How do you grip a surface where hydrophobic side chains sit beside acidic ones and bare polar backbone? The target, a response regulator receiver protein from Aquirufa, presents all of these across its helices, strands and loops. A binder has to cover the greasy parts while supplying partners for any polar groups it takes away from water.

Target sequence: MKIHNVLVVGKNEAIVALLIKLVNKYPELFALGTCELEEVPTICQISPVDVLLFSSGLCLAEEKDISQKVAQFHSNVKTVEHFGGGSGLLRTELNQALGLILACPE

The binder is a 123-residue nanobody, starting from this sequence: EVQVVESGGGLVQPGGSLRLSCAASGFSFSLSWNLIAWYRQAPGNQHERVAIILDDGTTKYPDSVKGRFTISRDNAKNTGYLQMNSLKSEDTAVYYCARAAYNDRTETFRVYWGQGTQVTVSS

Backbone model:
Amino acid sequence: MKIHNVLVVGKNEAIVALLIKLVNKYPELFALGTCELEEVPTICQISPVDVLLFSSGLCLAEEKDISQKVAQFHSNVKTVEHFGGGSGLLRTELNQALGLILACPE
Amino acid sequence: EVQVVESGGGLVQPGGSLRLSCAASGFSFSLSWNLIAWYRQAPGNQHERVAIILDDGTTKYPDSVKGRFTISRDNAKNTGYLQMNSLKSEDTAVYYCARAAYNDRTETFRVYWGQGTQVTVSS
Repeated sequence: MKIHNVLVVGKNEAIVALLIKLVNKYPELFALGTCELEEVPTICQISPVDVLLFSSGLCLAEEKDISQKVAQFHSNVKTVEHFGGGSGLLRTELNQALGLILACPE
Repeated sequence: EVQVVESGGGLVQPGGSLRLSCAASGFSFSLSWNLIAWYRQAPGNQHERVAIILDDGTTKYPDSVKGRFTISRDNAKNTGYLQMNSLKSEDTAVYYCARAAYNDRTETFRVYWGQGTQVTVSS
């Protein structure tokens, strides 16, 4: 079973923390994240990244900058934007990005 | 100031065991939502996430270590543990601890990284 590594990035600390918790309920996924955008290169040196999950608070220019920095460390990273809508929408967004069928979390 | 320190690494023979510790100071993780994750990196390889424990006790392991490694936590001591049994030469790596925490009273989220501890499995 392949484990997909998810990096959650956003400016709202409560939302980033919630997304990390929700993503980690899927056995196929491992997630960590940050609200400090300047930490992204350091995290990429320590953690593999298969999915870059953006949460609220980022403008398009910030998302592009973060994506470019992640691409310097990891190839073929999928980008997902999550704009609320609860765990069901999150599951759908991740399924589409990864070509998976994630089970409902417990 | 919050610090996260790994310990318990060392040299061990194949089939042996080690227990790594991930101690935090300057912040009480027992009062907030938090998770503990262990990563490893061998020279020339990408980092691998080898264990996670969530605040509700849920644990995850990749197939490479499942059944051999056990993550646990002692919130009173603000410490996480990685028990590594049946060690193989492939387990040789620097092991890093990450701790992510959200304090809902202050509405702050932080991730803290240790500096790493070397584990060497060799005859």

All structures and binding changes here are computational predictions, and none has been confirmed by measurement. Residues are numbered sequentially along each chain, without an antibody numbering scheme. Each variant is built on and compared with the best design so far, which I call the baseline.

At the start, binder W33 in CDR1 lies against target A17, I20 and K21, while Y102 and F109 in CDR3 meet the same helix around E13. CDR2 reaches target N24 and F30, and the framework covers the region around target I46.

Our model estimates that K60R boosts binding. In CDR2, the lysine hydrogen-bonds to the backbone of target N24, Y26 and L29 and rests against N24. Arginine keeps the N24 and Y26 bonds and leans on target P27 instead. Elsewhere, binder R49 gains a hydrogen bond to target N5, and binder H47 meets target Q45. The broad guanidinium group plausibly suits this loop because it can donate to backbone carbonyls while lying against proline. R60 goes into the baseline.

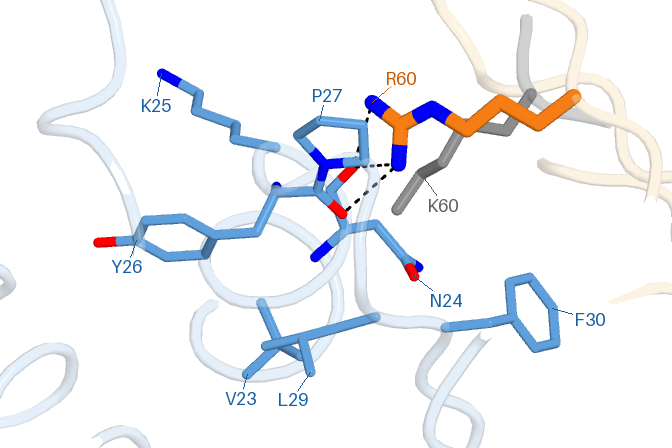
K60R beside target N24, Y26, P27 and L29, with the old side chain gray, the new one orange and target residues blue. Dashes in these pictures mark polar contacts in a single prediction; some don't hold up in repeat predictions, and the text doesn't count them.

Bottom line on L35N with L54M: much poorer predicted binding. Binder L35 only grazes the target around I20, F30 and L32, and binder L54 sits against target N24. The variant cannot be placed reliably, so there are no new contacts to read. An amide may be costly beside that mostly hydrophobic patch, but methionine could share the blame. Neither is kept.

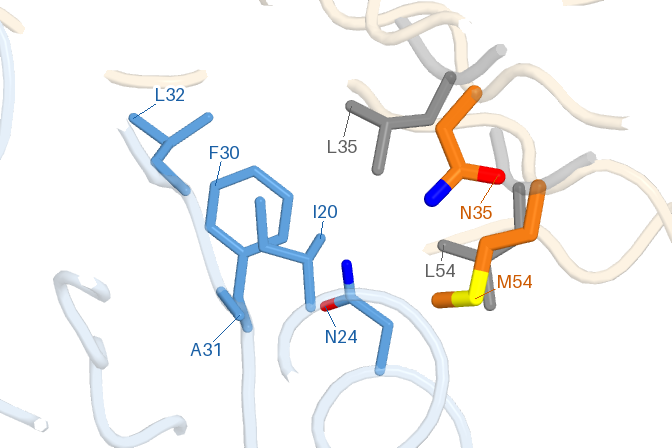
L35N and L54M with target I20, N24, F30, A31 and L32.

The L35V, R60F, Y102R variant is predicted to engage the target far less strongly than the baseline does. No dependable binding geometry emerges. Phenylalanine cannot replace the side-chain hydrogen bonds from binder R60 to target N24 and Y26, and arginine brings a charge where binder Y102 covered target A14 and A17. Either could hurt, as could shortening binder L35, and the baseline stands.

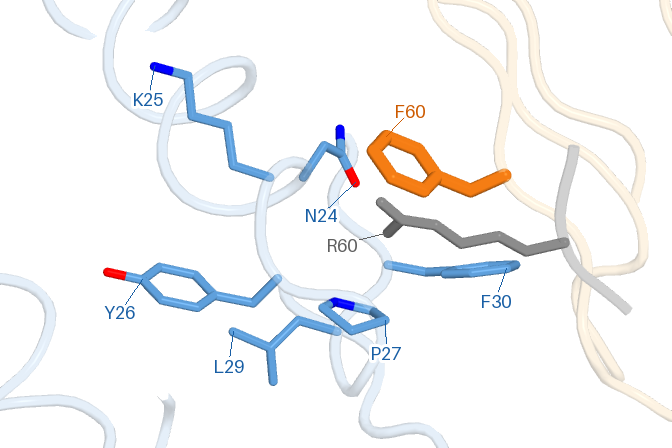
R60F with target N24, Y26, P27 and L29.

Against the baseline, A37R with R60L and Y102R is predicted to leave the nanobody a much poorer binder. Its placement is again uncertain. Binder A37 sits at the edge of target F30, where arginine may not fit, and leucine at binder position 60 has no side-chain donor for the target backbone. Y102R also recurs, so the causes remain entangled. All three are dropped.

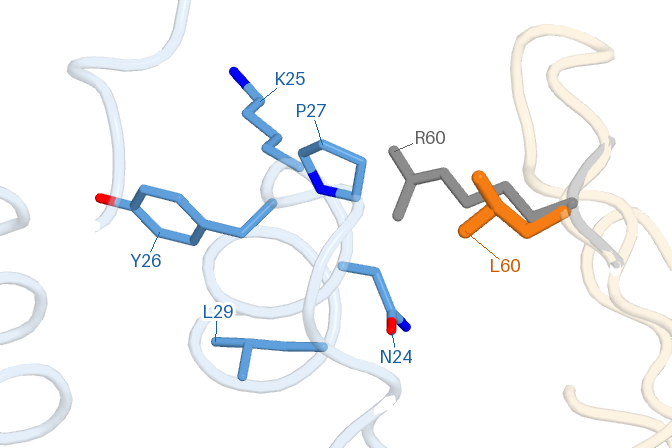
R60L, with the variant laid onto the earlier design's pose, near target N24, Y26, P27 and L29.

Next to the baseline, the W33F, A100Q, F109I variant is predicted to bind better. Binder A100 hardly reached target L32, whereas glutamine lies against I20 and L32 and hydrogen-bonds to the G33 backbone. Binder I109 retains the phenylalanine's contacts with target E13, V16 and A17, gives up I20 and G33, and trades a backbone hydrogen bond to E13 for one to the C35 backbone. Binder F33 loses the tryptophan's hold on target A17 and I20, and binder R110 shifts a salt bridge from target E13 to E39.

My reading is that two smaller side chains leave room for glutamine near target I20, although no single substitution can take the credit. All three carry forward.

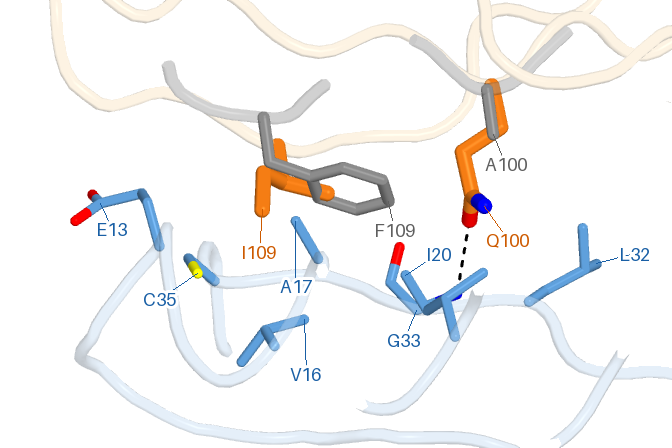
F109I and A100Q among target E13, V16, I20, L32, G33 and C35.

With I52M, D55Q and V111M in place, the nanobody is expected to bind far more loosely. Binder M52 still meets target F30, and Q55 finds no lasting partner where aspartate skimmed target K21. Binder M111 keeps target L32 but loses I43, and the backbone bond from binder I109 moves from target C35 back to E13. That suggests a less well seated CDR3, though the changes look modest for so large a drop. The set is discarded.

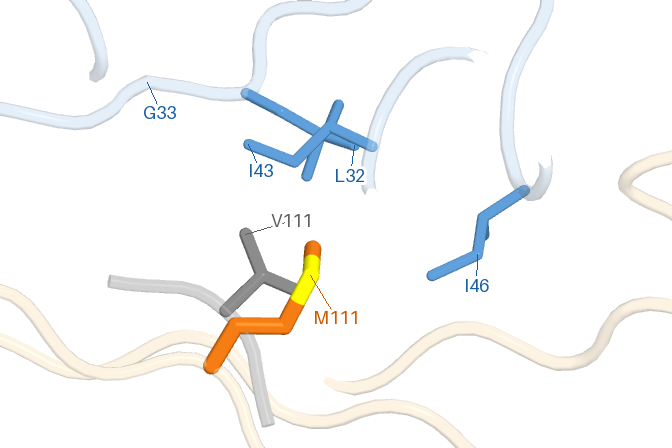
V111M with target L32, G33, I43 and I46.

Our model estimates that L35N, Q100L and R110K together sharply diminish binding. The nanobody docks differently: binder residue 35 leaves target F30 to hydrogen-bond with I46 and S47, and binder residue 100 moves to that same pair, abandoning I20, L32 and G33. Binder K110 only brushes target E36 and E39, where arginine formed salt bridges. The new contacts apparently fail to repay the lost ones, so the baseline stays.

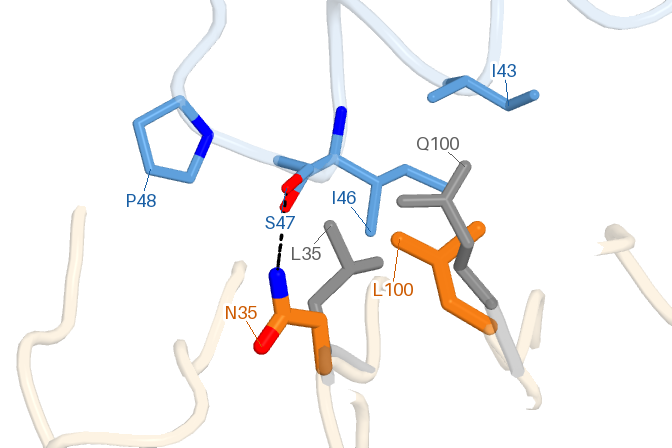
Q100L and L35N, with the old binder laid onto the new pose, near target I43, I46, S47 and P48.

Bottom line on R60I: much poorer computed binding. In the baseline, this arginine hydrogen-bonds to the backbone of target N24, Y26 and L29; with isoleucine, no trustworthy complex forms in the model. This substitution stands alone, and it agrees with the earlier variants carrying phenylalanine or leucine here. I infer that the target loop needs a long side chain with hydrogen-bond donors at its tip. Isoleucine is rejected.

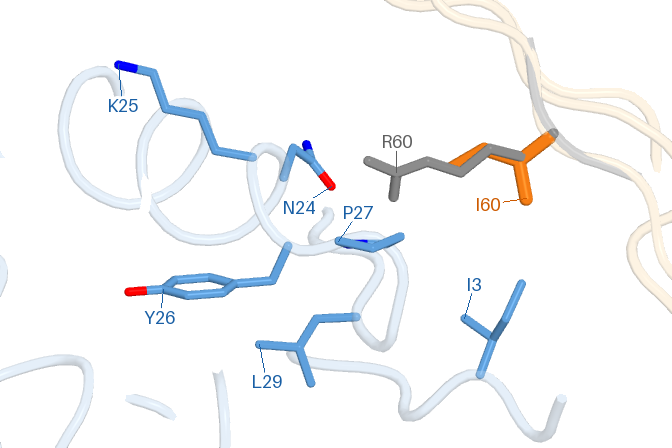
R60I, with the variant laid onto the earlier design's pose, beside target N24, Y26, P27 and L29.

The L54Y, D55E, V111I variant engages the target much less strongly than the baseline in the prediction. Binder L54 had rested on target N24, D55 near target K21, and V111 against target L32 and I43. Every replacement is larger, so crowding is plausible, but without a reliable pose I cannot locate it. None carries forward.

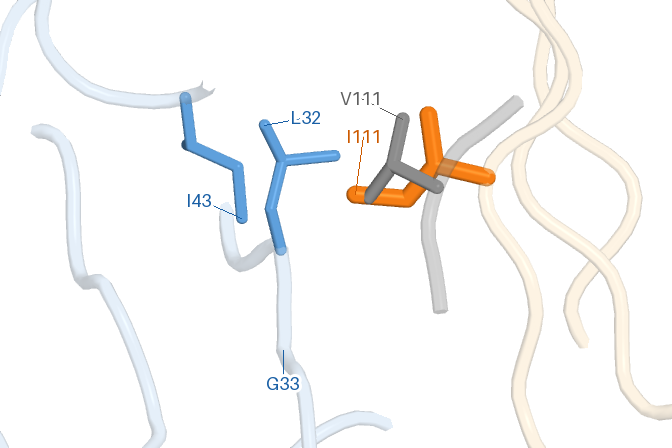
V111I with target L32, G33 and I43.

Against the baseline, L54R is predicted to make a far poorer binder. Leucine lies against target N24, while the arginine variant has no convincing placement and is set aside. Methionine and tyrosine here also appeared in losing combinations, so the position may need a compact hydrophobic side chain, though only arginine is tested alone.

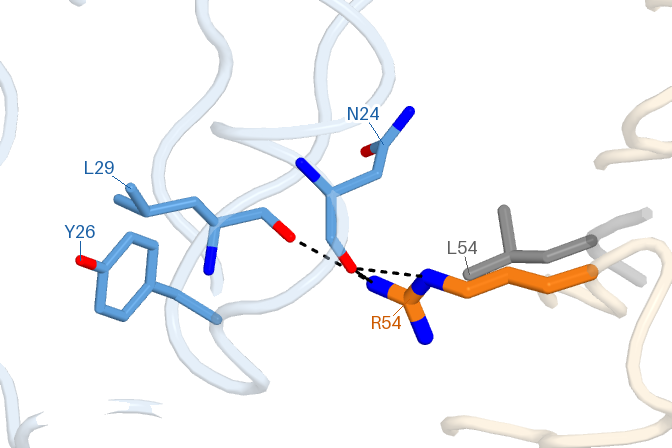
L54R with target N24, Y26 and L29.

Next to the baseline, the T108K variant is modelled to bind about equally well. Threonine scarcely reaches target E13 and E36, whereas lysine forms a salt bridge with E13, and binder E107 no longer sits close to that like charge. However, the backbone bond between binder I109 and target C35 disappears. Gains and losses may cancel, a reminder to check the neighbors of any new salt bridge. T108 stays.

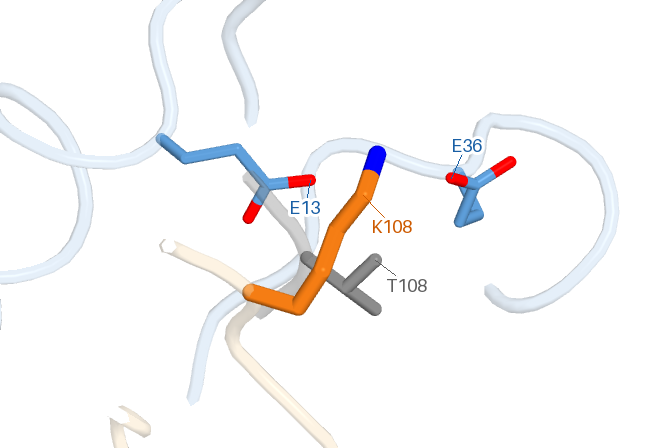
T108K with target E13 and E36.

Once Y102S and V111Y are introduced, the nanobody is predicted to bind much more loosely. Binder S102 hydrogen-bonds to target E13, where tyrosine had no consistent contact. Binder Y111 keeps target L32 and I43 and adds a backbone hydrogen bond to E39. These contacts look favorable and do not explain the result. The pair is not retained.

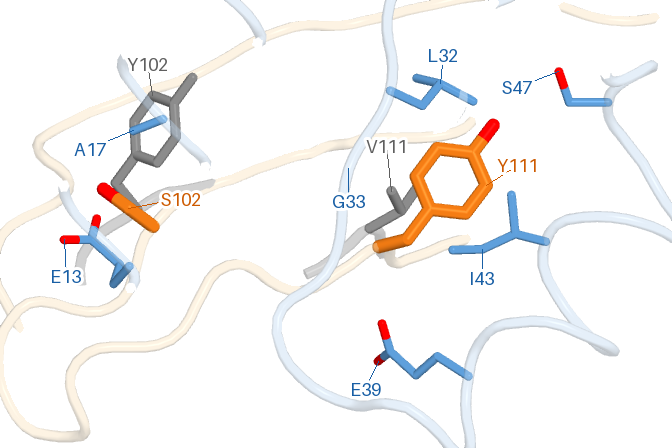
V111Y and Y102S with target E13, L32, E39 and I43.

Our model estimates that T108V leaves binding essentially unchanged. Valine, like threonine, only skirts target E13. Binder I109 swaps its backbone bond from target C35 to E13, binder V111 loses target L32, and binder E107 is no longer close to target E13. With both lysine and valine tolerated, position 108 appears peripheral. The baseline keeps threonine.

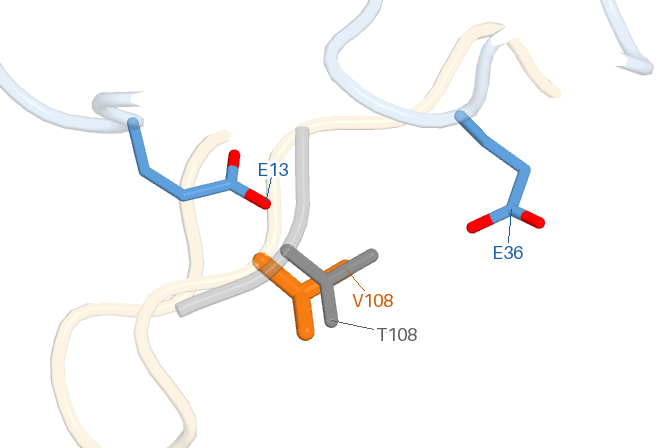
T108V with target E13 and E36.

Bottom line on R60K with E107R: improved predicted binding. Binder E107 held a negative charge beside target E13, and arginine turns that repulsion into a salt bridge. Binder K60 keeps the backbone bond to target L29 but loses arginine's contacts with N24, Y26 and P27, while binder Q100 settles against target G33. Since arginine previously beat lysine at position 60, the charge reversal is the likelier source of the gain, though it is not isolated. Both substitutions enter the baseline.

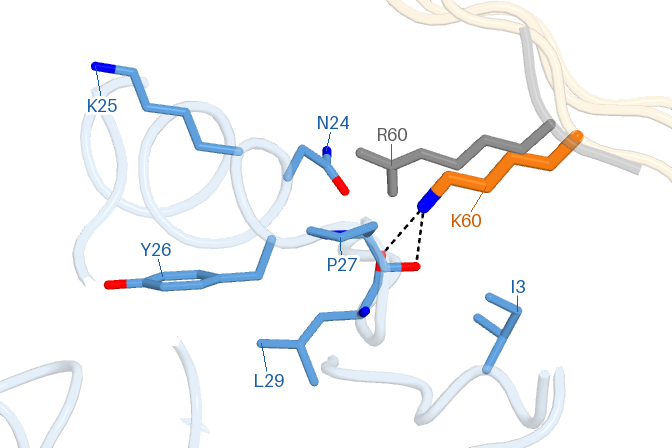
R60K with target N24, Y26, P27 and L29.

The R107P, I109V variant is expected to engage the target about as strongly as the baseline. Proline gives up the salt bridge to target E13, and binder R110 loses its bridge to target E36. Valine no longer presses against target A17 or C35, but keeps E13, V16 and the C35 backbone bond. Avoiding an acid at binder position 107 may therefore matter more than making an ion pair, unless valine is compensating. The baseline is unchanged.

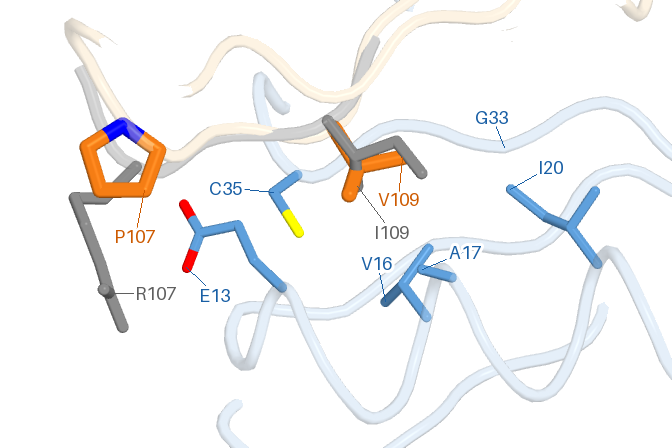
I109V and R107P with target E13, V16, A17 and C35.

Against the baseline, F33W is predicted to leave the nanobody a poorer binder. Binder F33 now touches target A17 and K21, and tryptophan extends that to I20. Meanwhile, binder Q100 loses its packing against target I20 and G33, and binder R107 loses its salt bridge to target E13. The larger ring seems to compete with glutamine for space, and new contacts from binder K60 and Y102 do not make up for it. F33 stays.

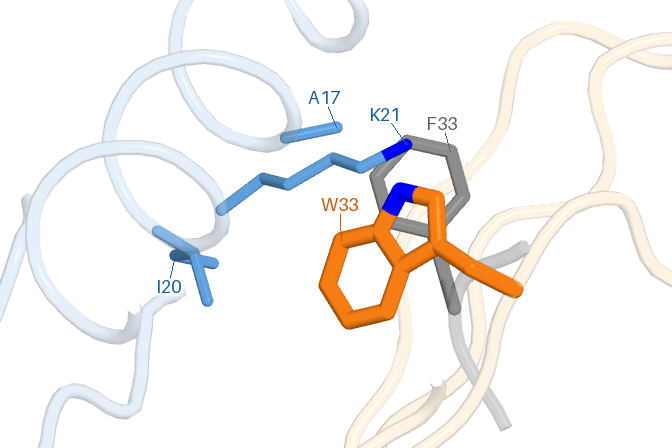
F33W with target A17, I20 and K21.

Next to the baseline, the R110Y variant is computed to bind worse. Arginine forms salt bridges with target E36 and E39, while tyrosine finds no stable partner. The bridge from binder R107 to target E13 goes too, along with some packing by binder L54 and Q100. This acidic patch appears to prefer a positive charge to an aromatic ring, and R110 is retained.

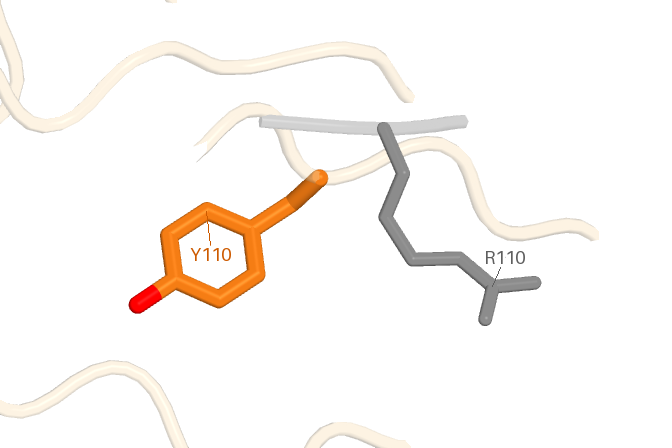
R110Y, with the old binder laid onto the new pose and no target residue close enough to be drawn.

With R107K in place, the nanobody is predicted to bind about as before. Lysine reproduces both the packing and the salt bridge that arginine makes with target E13, so the guanidinium group seems to offer nothing special here. The baseline keeps R107.

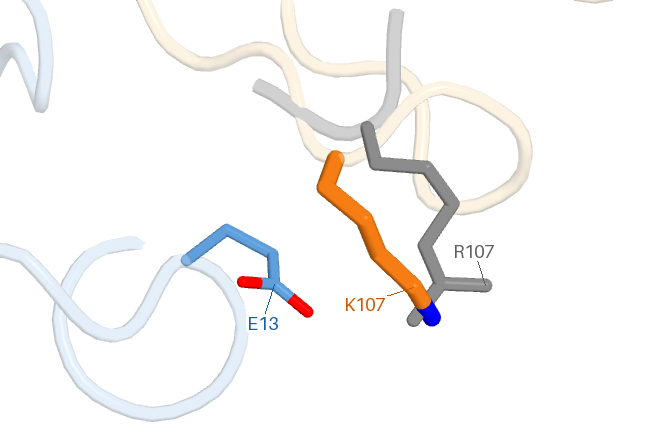
R107K with target E13.

The best design overall carries W33F, A100Q, E107R and F109I, with position 60 back at its original lysine. It is predicted to bind far better than the start, and its interface is modelled with confidence.

Final sequence: EVQVVESGGGLVQPGGSLRLSCAASGFSFSLSFNLIAWYRQAPGNQHERVAIILDDGTTKYPDSVKGRFTISRDNAKNTGYLQMNSLKSEDTAVYYCARQAYNDRTRTIRVYWGQGTQVTVSS

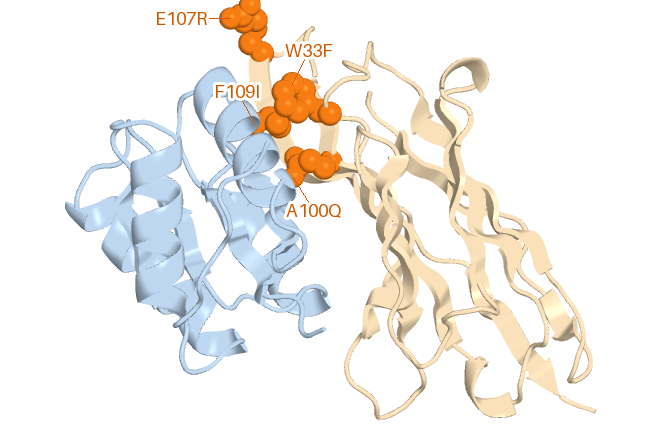
The whole final complex, with the target pale blue, the binder pale orange and side chains that differ from the start as orange spheres.

For this target, the predictions favor a CDR3 that combines packing, backbone hydrogen bonds and complementary charge. That means glutamine at binder position 100 reaching target I20 and G33, a branched aliphatic residue at 109 beside target V16 and C35, and valine at 111 against target L32 and I43. Arginine is favored at binder position 110, facing target E36 and E39. Near target E13, binder position 107 accepts arginine, lysine or, alongside I109V, proline, and position 108 is also permissive.

Outside CDR3, they favor lysine or arginine at binder position 60 for the target backbone between N24 and L29, and phenylalanine over tryptophan at binder position 33 when Q100 is present. Binder L35, I52 and L54 are best left covering target F30, although much of that evidence comes from combined substitutions. The choices to avoid are a hydrophobic residue at binder position 60, arginine at 54, tyrosine at 110 and, more tentatively, an acid at 107, asparagine at 35 or extra bulk at 111.